A tryptophan sits among the strands that form the binding site on YqfC, a sporulation protein from Thermoactinomycetaceae. It shares this surface with charged side chains and a hydrophobic patch, and the binder facing it is an antibody Fv.

Target sequence: MRKIGDHLKKTASNWLDIPQDVATNVPRVMITGSHRVHVVNHLGVVRFRDTEIRIKTVKETLFITGKGLTIQAIHSEELWVEGEIAEVKFGE

Starting Fv: VH: QVQLVQSGAEVKKPGSSVKVSCKASGGSVIRLPLHWVRQAPGQGLEYLGYILMALEYANYNEKFKGRVTITADKSTSTAYMELSSLRSEDTAVYYCARLDFSSFSNDPDYWGQGTMVTVSS VL: DVVMTQSPLSLPVTLGQPASISCRSSQSVDPSDGLTTLYWFQQRPGQSPRRLIYKISNRDSGVPDRFSGSGSGTDFTLKISRVEAEDVGVYYCMQRHYSNLTFGQGTKLEIK

In silico complex, binder last:
Amino acid sequence: MRKIGDHLKKTASNWLDIPQDVATNVPRVMITGSHRVHVVNHLGVVRFRDTEIRIKTVKETLFITGKGLTIQAIHSEELWVEGEIAEVKFGE
Amino acid sequence: QVQLVQSGAEVKKPGSSVKVSCKASGGSVIRLPLHWVRQAPGQGLEYLGYILMALEYANYNEKFKGRVTITADKSTSTAYMELSSLRSEDTAVYYCARLDFSSFSNDPDYWGQGTMVTVSS
Amino acid sequence: DVVMTQSPLSLPVTLGQPASISCRSSQSVDPSDGLTTLYWFQQRPGQSPRRLIYKISNRDSGVPDRFSGSGSGTDFTLKISRVEAEDVGVYYCMQRHYSNLTFGQGTKLEIK
Repeated sequence: MRKIGDHLKKTASNWLDIPQDVATNVPRVMITGSHRVHVVNHLGVVRFRDTEIRIKTVKETLFITGKGLTIQAIHSEELWVEGEIAEVKFGE
Repeated sequence: QVQLVQSGAEVKKPGSSVKVSCKASGGSVIRLPLHWVRQAPGQGLEYLGYILMALEYANYNEKFKGRVTITADKSTSTAYMELSSLRSEDTAVYYCARLDFSSFSNDPDYWGQGTMVTVSS
Repeated sequence: DVVMTQSPLSLPVTLGQPASISCRSSQSVDPSDGLTTLYWFQQRPGQSPRRLIYKISNRDSGVPDRFSGSGSGTDFTLKISRVEAEDVGVYYCMQRHYSNLTFGQGTKLEIK
């Protein structure tokens, strides 16, 4: 289901030529301190270890490394990682 | 809301294994951690580990790593805890529980009714 | 490894009187990140445990306000301002440190 902003983006996209689906599918990553990573628009977990979690996104794999890593909740579009976070990066 | 129903009591001999089931209903239990805790008669609570059923990922208390295996059947929303090489000290009530220990919420806890496992020679 | 030590292990109390249960951790609890904190559980006779206090001092829904949690560092306390008959049971503190959960040995509360 598309969000309320679809009409506004279509008007703006004539000038900026920004595809609506690309703008809404970008993974959003919020890091709170060094202990929590909230990921929105993920495509699933492809590796899960207490030292490394790999999360698929539309373009790249998101790598979260550290110690004592857990996934406290996972839903179709969001997940929450908690633990001692050392690194958050995108890669292949 | 969430209900956790465990398998019935078991009597086992030393050296054998036991597999306790925990069937979840209500809520999205397969997407949240489900924990296992045991209690020997007259003793306190002891943590065994958890499973995130949606990913079939289990994590264990180091004390029990190598003897405990936690698995799930997502299609029936059922988790299993298997303890091998049983000893008399493993005689306990085994609980499954949905516990929210996250930093972002404090959802209510839900506990199974417990499964008594007796290990006797 | 973390050791949680409760005292007393047995607590007989007269109805209507206050009760206090201590919990000491072998490792300091710094809850500022939300990944290391302390909980209290109640287990009534013949029942499964239930969470009573989360994150040191917050009561769970449905827990009477006569229960309060406090403490910092290594020393934590559960207080019951006026003990009622329904409060009989065993009380456990539990430290969460990341994915590691460690219970105290329990304090049995009885009406004398």

All structures and binding outcomes here are computed predictions, and none comes from an experiment. Binder residues carry H: or L: for the heavy or light chain, target residues have no prefix, and numbering is sequential along each chain.

At the start, H:Phe104 lies against that tryptophan, Trp80, while H:Ser103 and L:Arg96 make polar contacts with Glu82. H:Leu52, H:Leu55 and H:Tyr57 cover the patch of Val45, Phe48, Ile71 and Ile74. Each mutant is built on and compared with the reference, the best design so far.

## Mutant 1

H:Asp100Gly with L:Tyr98Leu ranks worse than the starting reference. L:Tyr98 originally rests on Gly83 and Glu84, whereas H:Asp100 has no stable target contact. The mutant cannot be placed reliably, so the lost ring and a more flexible CDR-H3 are only possible causes.

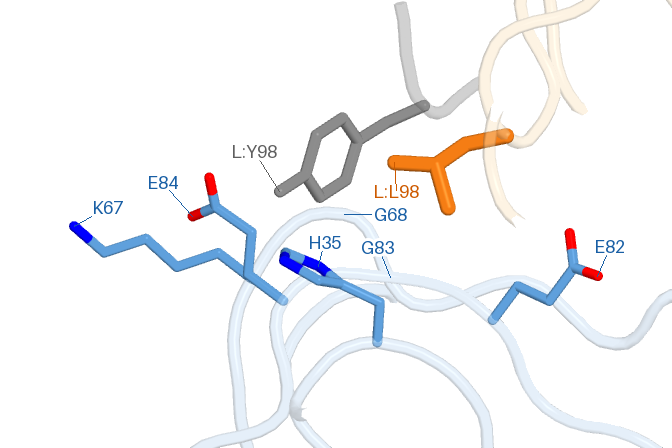
L:Tyr98Leu near Gly83 and Glu84, with the old side chain gray, the new one orange and target residues blue. Each close-up shows one of several predicted models, with close polar atoms joined by dashes; the text goes by what most predictions agree on, which may be fewer bonds.

## Mutant 2

H:Leu52Phe, H:Ser103Trp, L:Asp33Asn and L:Ser99His together rank about level with the reference, which stays. H:Phe52 extends to Gln72 and Ala73, L:His99 meets Thr70, and L:Asn33 remains against His35. H:Trp103 spreads over Arg36, Trp80 and their neighbors but gives up the serine's hydrogen bonds to Glu82. Added packing may roughly offset lost polar bonding.

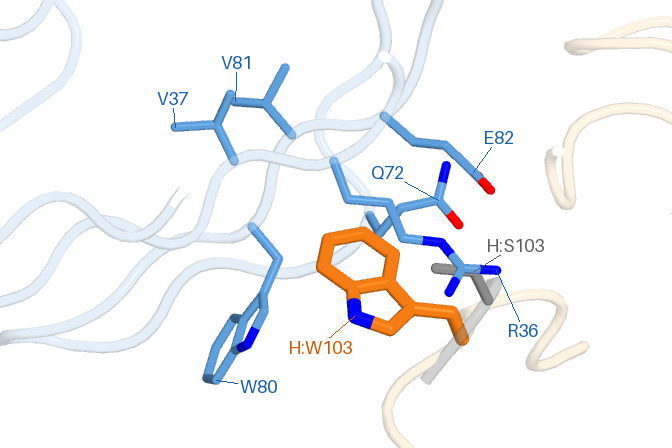
H:Ser103Trp among Arg36, Gln72, Trp80 and Glu82.

## Mutant 3

The pair H:Arg31Asn and L:Tyr98Arg is disfavored by the calculation. In the reference, H:Arg31 pairs its backbone with Ile74, and L:Tyr98 covers Gly83 and Glu84. No dependable complex emerges, and this mutant alone cannot show which mutation is costly.

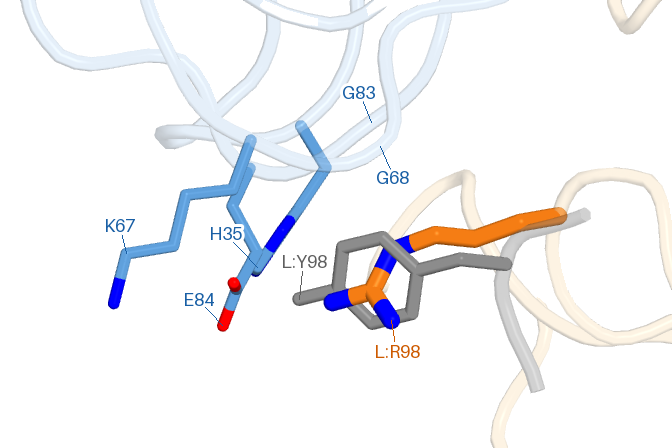
L:Tyr98Arg beside Lys67, Gly83 and Glu84.

## Mutant 4

Combining H:Pro33Leu, H:Leu52Pro, H:Leu55Pro and L:Tyr98Trp gives a design that is inferior by the score. The original side chains touch Gln72, the hydrophobic patch, Gly83 and Glu84, and the new arrangement is uncertain. Prolines could distort CDR-H2 and shorten its reach, though their effect is not isolated.

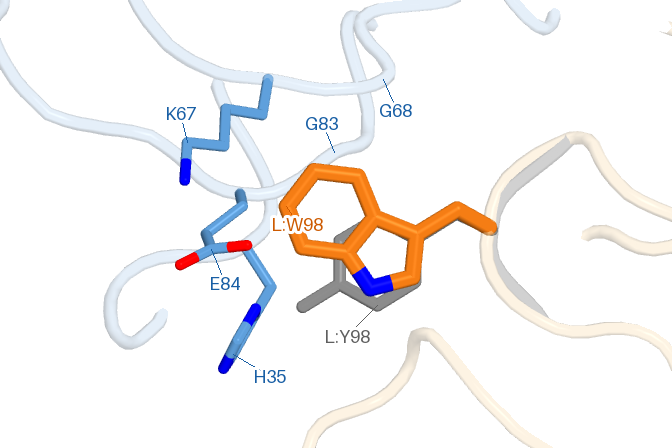
L:Tyr98Trp near Gly83 and Glu84, with the mutant laid onto the reference pose.

## Mutant 5

H:Arg31Asn alone ranks far better and becomes the reference. Asparagine keeps the backbone pairing with Ile74 and the packing against Ile74 and His75, and adds a side-chain hydrogen bond to the Ile74 backbone. A short amide seems well suited to this exposed strand edge, even though L:Asp33 loses its packing on His35. Since mutant 3 also contains this mutation, its decline points to L:Tyr98Arg.

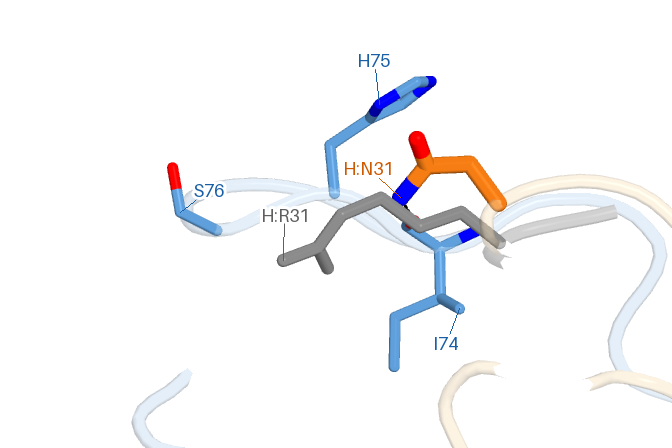
H:Arg31Asn alongside Ile74, His75 and Ser76.

## Mutant 6

The calculation strongly disfavors H:Tyr57Phe with H:Phe104Met. The ring at H:57 still meets Phe48. H:Phe104, however, touches Gln72, Ala73, Trp80 and Glu82 in the reference, and methionine reaches only Arg36. Losing the aromatic face against Trp80 is the likelier cause, although the mutations are not separated.

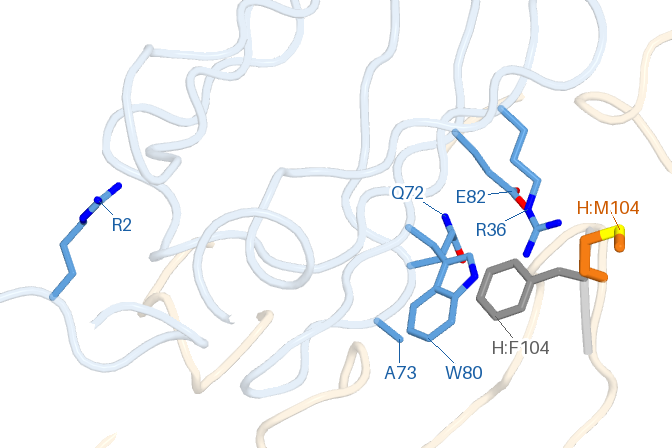
H:Phe104Met with Arg36, Gln72, Ala73, Trp80 and Glu82.

## Mutant 7

By itself, H:Phe104Tyr is inferior by the score. Tyrosine stays on Trp80 but loses Gln72, Ala73 and Glu82. Its hydroxyl gains no hydrogen bond with the target, which suggests that in this version of the loop the ring shifts without compensation.

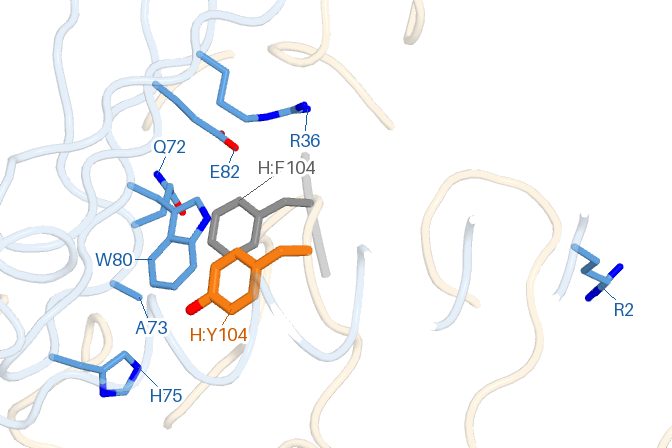
H:Phe104Tyr near Gln72, Ala73, Trp80 and Glu82.

## Mutant 8

With H:Leu55Pro, H:Tyr57Phe, H:Ser102Asp and L:Arg96Trp, the design ranks far worse. The replaced residues supply packing on the hydrophobic patch, contact with Gln72 and the salt bridge to Glu82. No trustworthy pose is available, but removing a positive partner of Glu82 while adding a negative charge nearby is plausibly unfavorable.

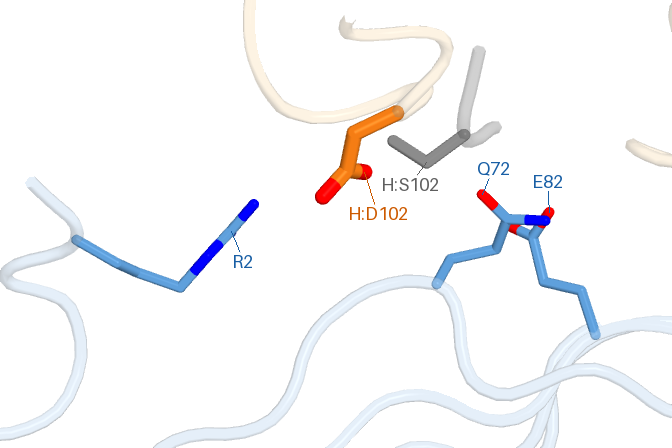
H:Ser102Asp near Gln72 and Glu82, with the mutant superimposed on the reference pose.

## Mutant 9

H:Asn31Asp, H:Ser102Gly, H:Ser103Thr and H:Phe104Leu are jointly far inferior by the score. They alter the amide bonded to Ile74, the contact with Gln72, the hydroxyl bonded to Arg36 and Glu82, and the ring on Trp80. An aspartate side chain cannot donate a hydrogen bond as asparagine does, but with the new geometry unresolved, no single cause can be assigned.

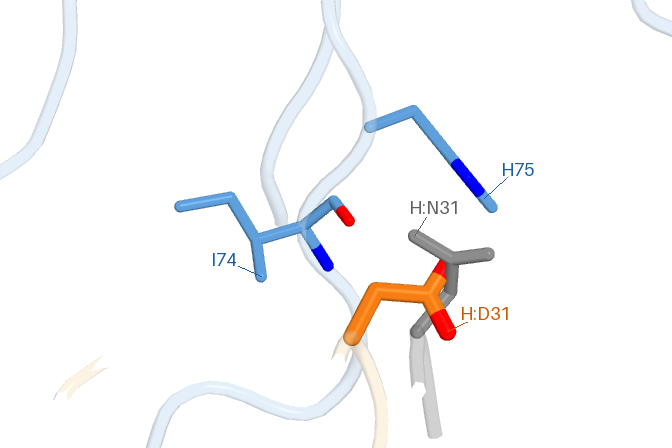
H:Asn31Asp next to Ile74 and His75.

## Mutant 10

H:Leu32Val plus H:Tyr50Leu leaves the ranking essentially unchanged, and neither is kept. Valine settles against Ala73, which the leucine only grazes, while H:Phe104 loses that contact. H:Leu50 gives up a marginal touch on Thr70. These small exchanges suggest that neither original side chain is central to the interface.

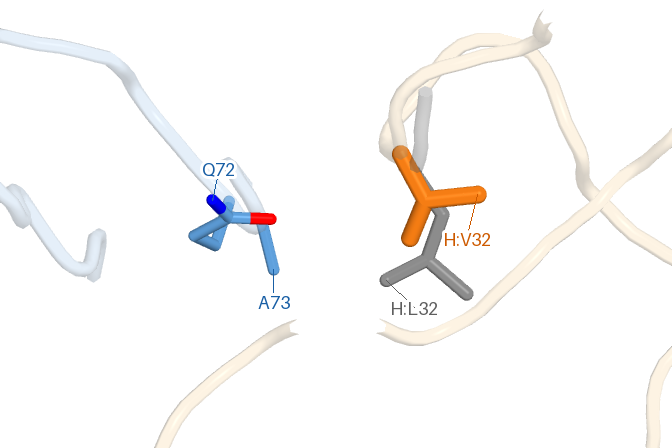
H:Leu32Val beside Gln72 and Ala73.

## Mutant 11

H:Ser102Gly together with H:Ser105Asp is heavily disfavored by the calculation. Glycine drops the contact with Gln72, and H:105 makes no lasting target contact before or after. The effect spreads, as H:Ser103 loses its backbone hydrogen bond to Glu82 and H:Phe104 leaves Gln72. Extra flexibility, the new charge or both may unsettle CDR-H3.

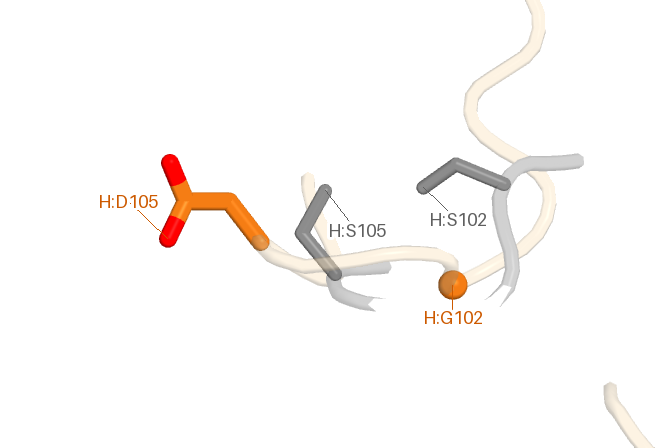
H:Ser102Gly and H:Ser105Asp, with the old binder laid onto the new pose and no target residue close enough to draw.

## Mutant 12

H:Phe101Ile with L:Gly34Leu is superior by the score, and both pass into the reference. H:101 only brushes Gln72 in either form. Where glycine scarcely reaches His35, L:Leu34 lies against Thr32 and His35. Nearby, L:Asp33 bonds to His35 through its side chain instead of its backbone, and L:Tyr98 moves its hydrogen bond from Glu84 to His35. The visible changes center on the light chain, but a contribution from H:Ile101 remains possible.

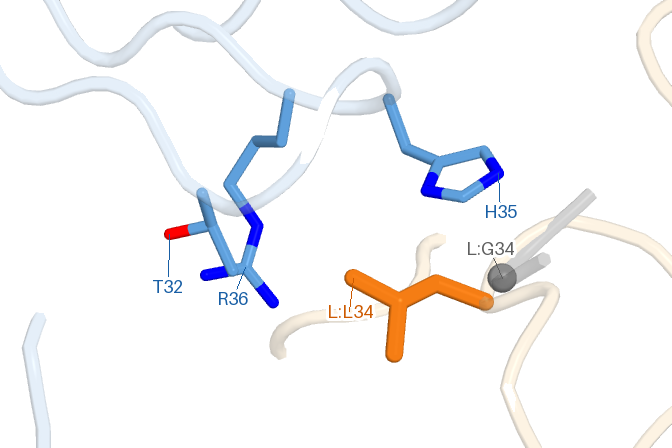
L:Gly34Leu with Thr32, His35 and Arg36.

## Mutant 13

The set H:Ser28Gly, H:Leu32Arg, H:Ser105Phe and L:Asp33Ser is favored by the calculation and is carried forward. H:Phe105 contacts Ala73 and Trp80, where serine offered nothing steady, and H:Phe104 trades Ala73 for Arg36 and Val81. H:Arg32 keeps the contact with Ala73, H:Gly28 stays off the target, and L:Ser33 lacks the aspartate's hydrogen bond to His35. Another ring against Trp80 is a plausible source of the gain, although no mutant tests it alone.

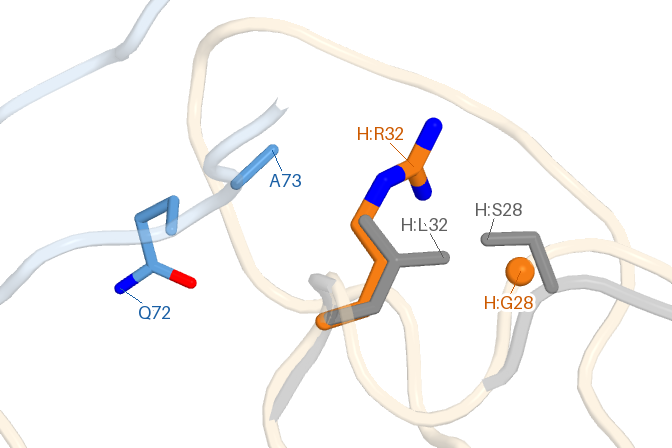
H:Leu32Arg and H:Ser28Gly, shown with Gln72 and Ala73.

## Mutant 14

H:Tyr57Leu with H:Phe104Tyr is roughly equivalent by the score, so the reference stands. H:Leu57 still touches Phe48, though H:Leu55 no longer does. H:Tyr104 retains the packing on Arg36, Trp80, Val81 and Glu82 and adds hydrogen bonds to the backbone of Val37 and Val81. Unlike in mutant 7, the hydroxyl finds partners, which may repay the cost of burying it.

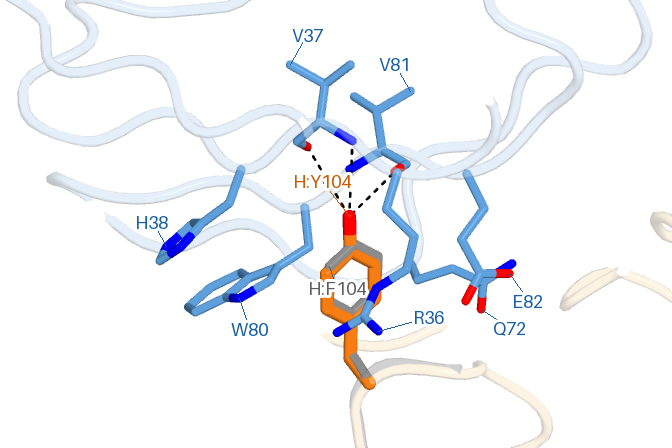
H:Phe104Tyr among Arg36, Val37, Trp80 and Val81.

## Mutant 15

The mutant carrying H:Phe105Tyr and L:Tyr98Lys ranks far worse. H:Tyr105 loses Trp80 and only skims Ala73. L:Lys98 forms a salt bridge with Glu84 in place of the tyrosine's hydrogen bond and its packing on Gly68 and Glu84. The new charge pair apparently cannot make up for the lost ring contacts, and either position could account for the drop.

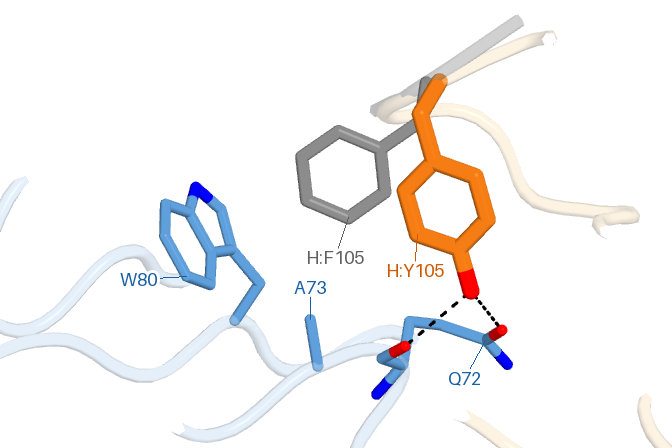
H:Phe105Tyr near Gln72, Ala73 and Trp80.

## Mutant 16

L:Leu34Asp is neither favored nor disfavored, and leucine is retained. In the current reference it rests against Arg36, with which aspartate forms a salt bridge instead. Arginine offers both a hydrocarbon stem and a charged tip, and engaging either appears comparably useful here.

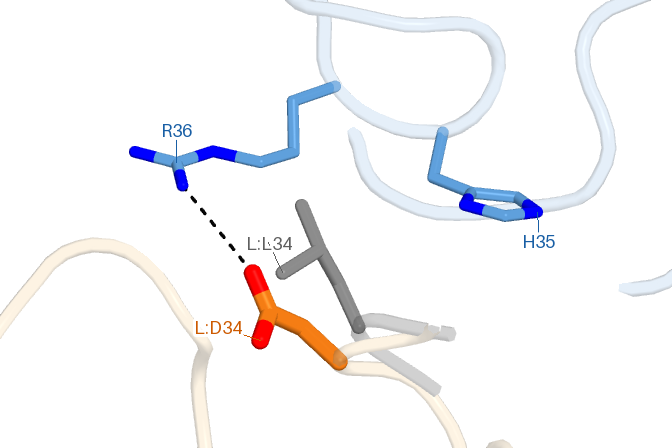
L:Leu34Asp beside His35 and Arg36.

## What the predictions favor

The best design is mutant 13, which ranks far better than the start. It carries H:Ser28Gly, H:Arg31Asn, H:Leu32Arg, H:Phe101Ile, H:Ser105Phe, L:Asp33Ser and L:Gly34Leu.

Final Fv: VH: QVQLVQSGAEVKKPGSSVKVSCKASGGGVINRPLHWVRQAPGQGLEYLGYILMALEYANYNEKFKGRVTITADKSTSTAYMELSSLRSEDTAVYYCARLDISSFFNDPDYWGQGTMVTVSS VL: DVVMTQSPLSLPVTLGQPASISCRSSQSVDPSSLLTTLYWFQQRPGQSPRRLIYKISNRDSGVPDRFSGSGSGTDFTLKISRVEAEDVGVYYCMQRHYSNLTFGQGTKLEIK

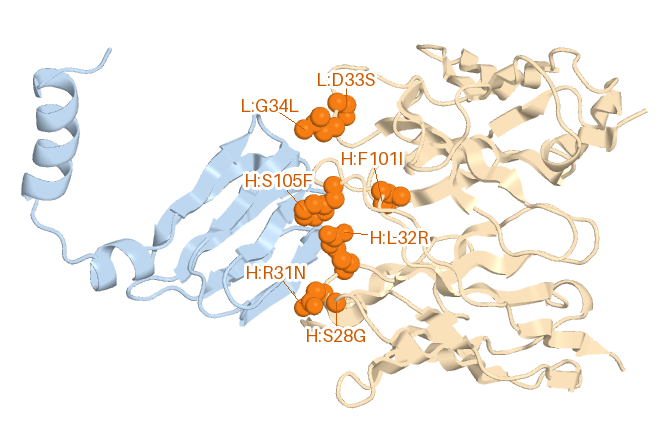
The whole final complex, with the target pale blue, the binder pale orange and side chains that differ from the start as orange spheres.

The clearest predicted preference is for asparagine at H:31, where both backbone and side chain bond to the Ile74 backbone. Around Trp80, the predictions favor aromatic rings: phenylalanine at H:104 and, on less direct evidence, at H:105. Tyrosine at H:104 appears tolerable when its hydroxyl has partners.

The favored designs meet Glu82 with a positive charge at L:96 and a small hydroxyl side chain at H:103, which also bonds to Arg36. They keep serine at H:102 against Gln72, tyrosine at L:98 against Glu84, and hydrophobic side chains at H:52, H:55 and H:57 over the nonpolar patch. H:32 accepts varied residues, and L:34 can engage Arg36 through packing or charge.

The predictions argue against arginine at L:98. Other replacements there, prolines in CDR-H2, glycine at H:102 and nonaromatic residues at H:104 also look best avoided, though each appears only alongside other mutations.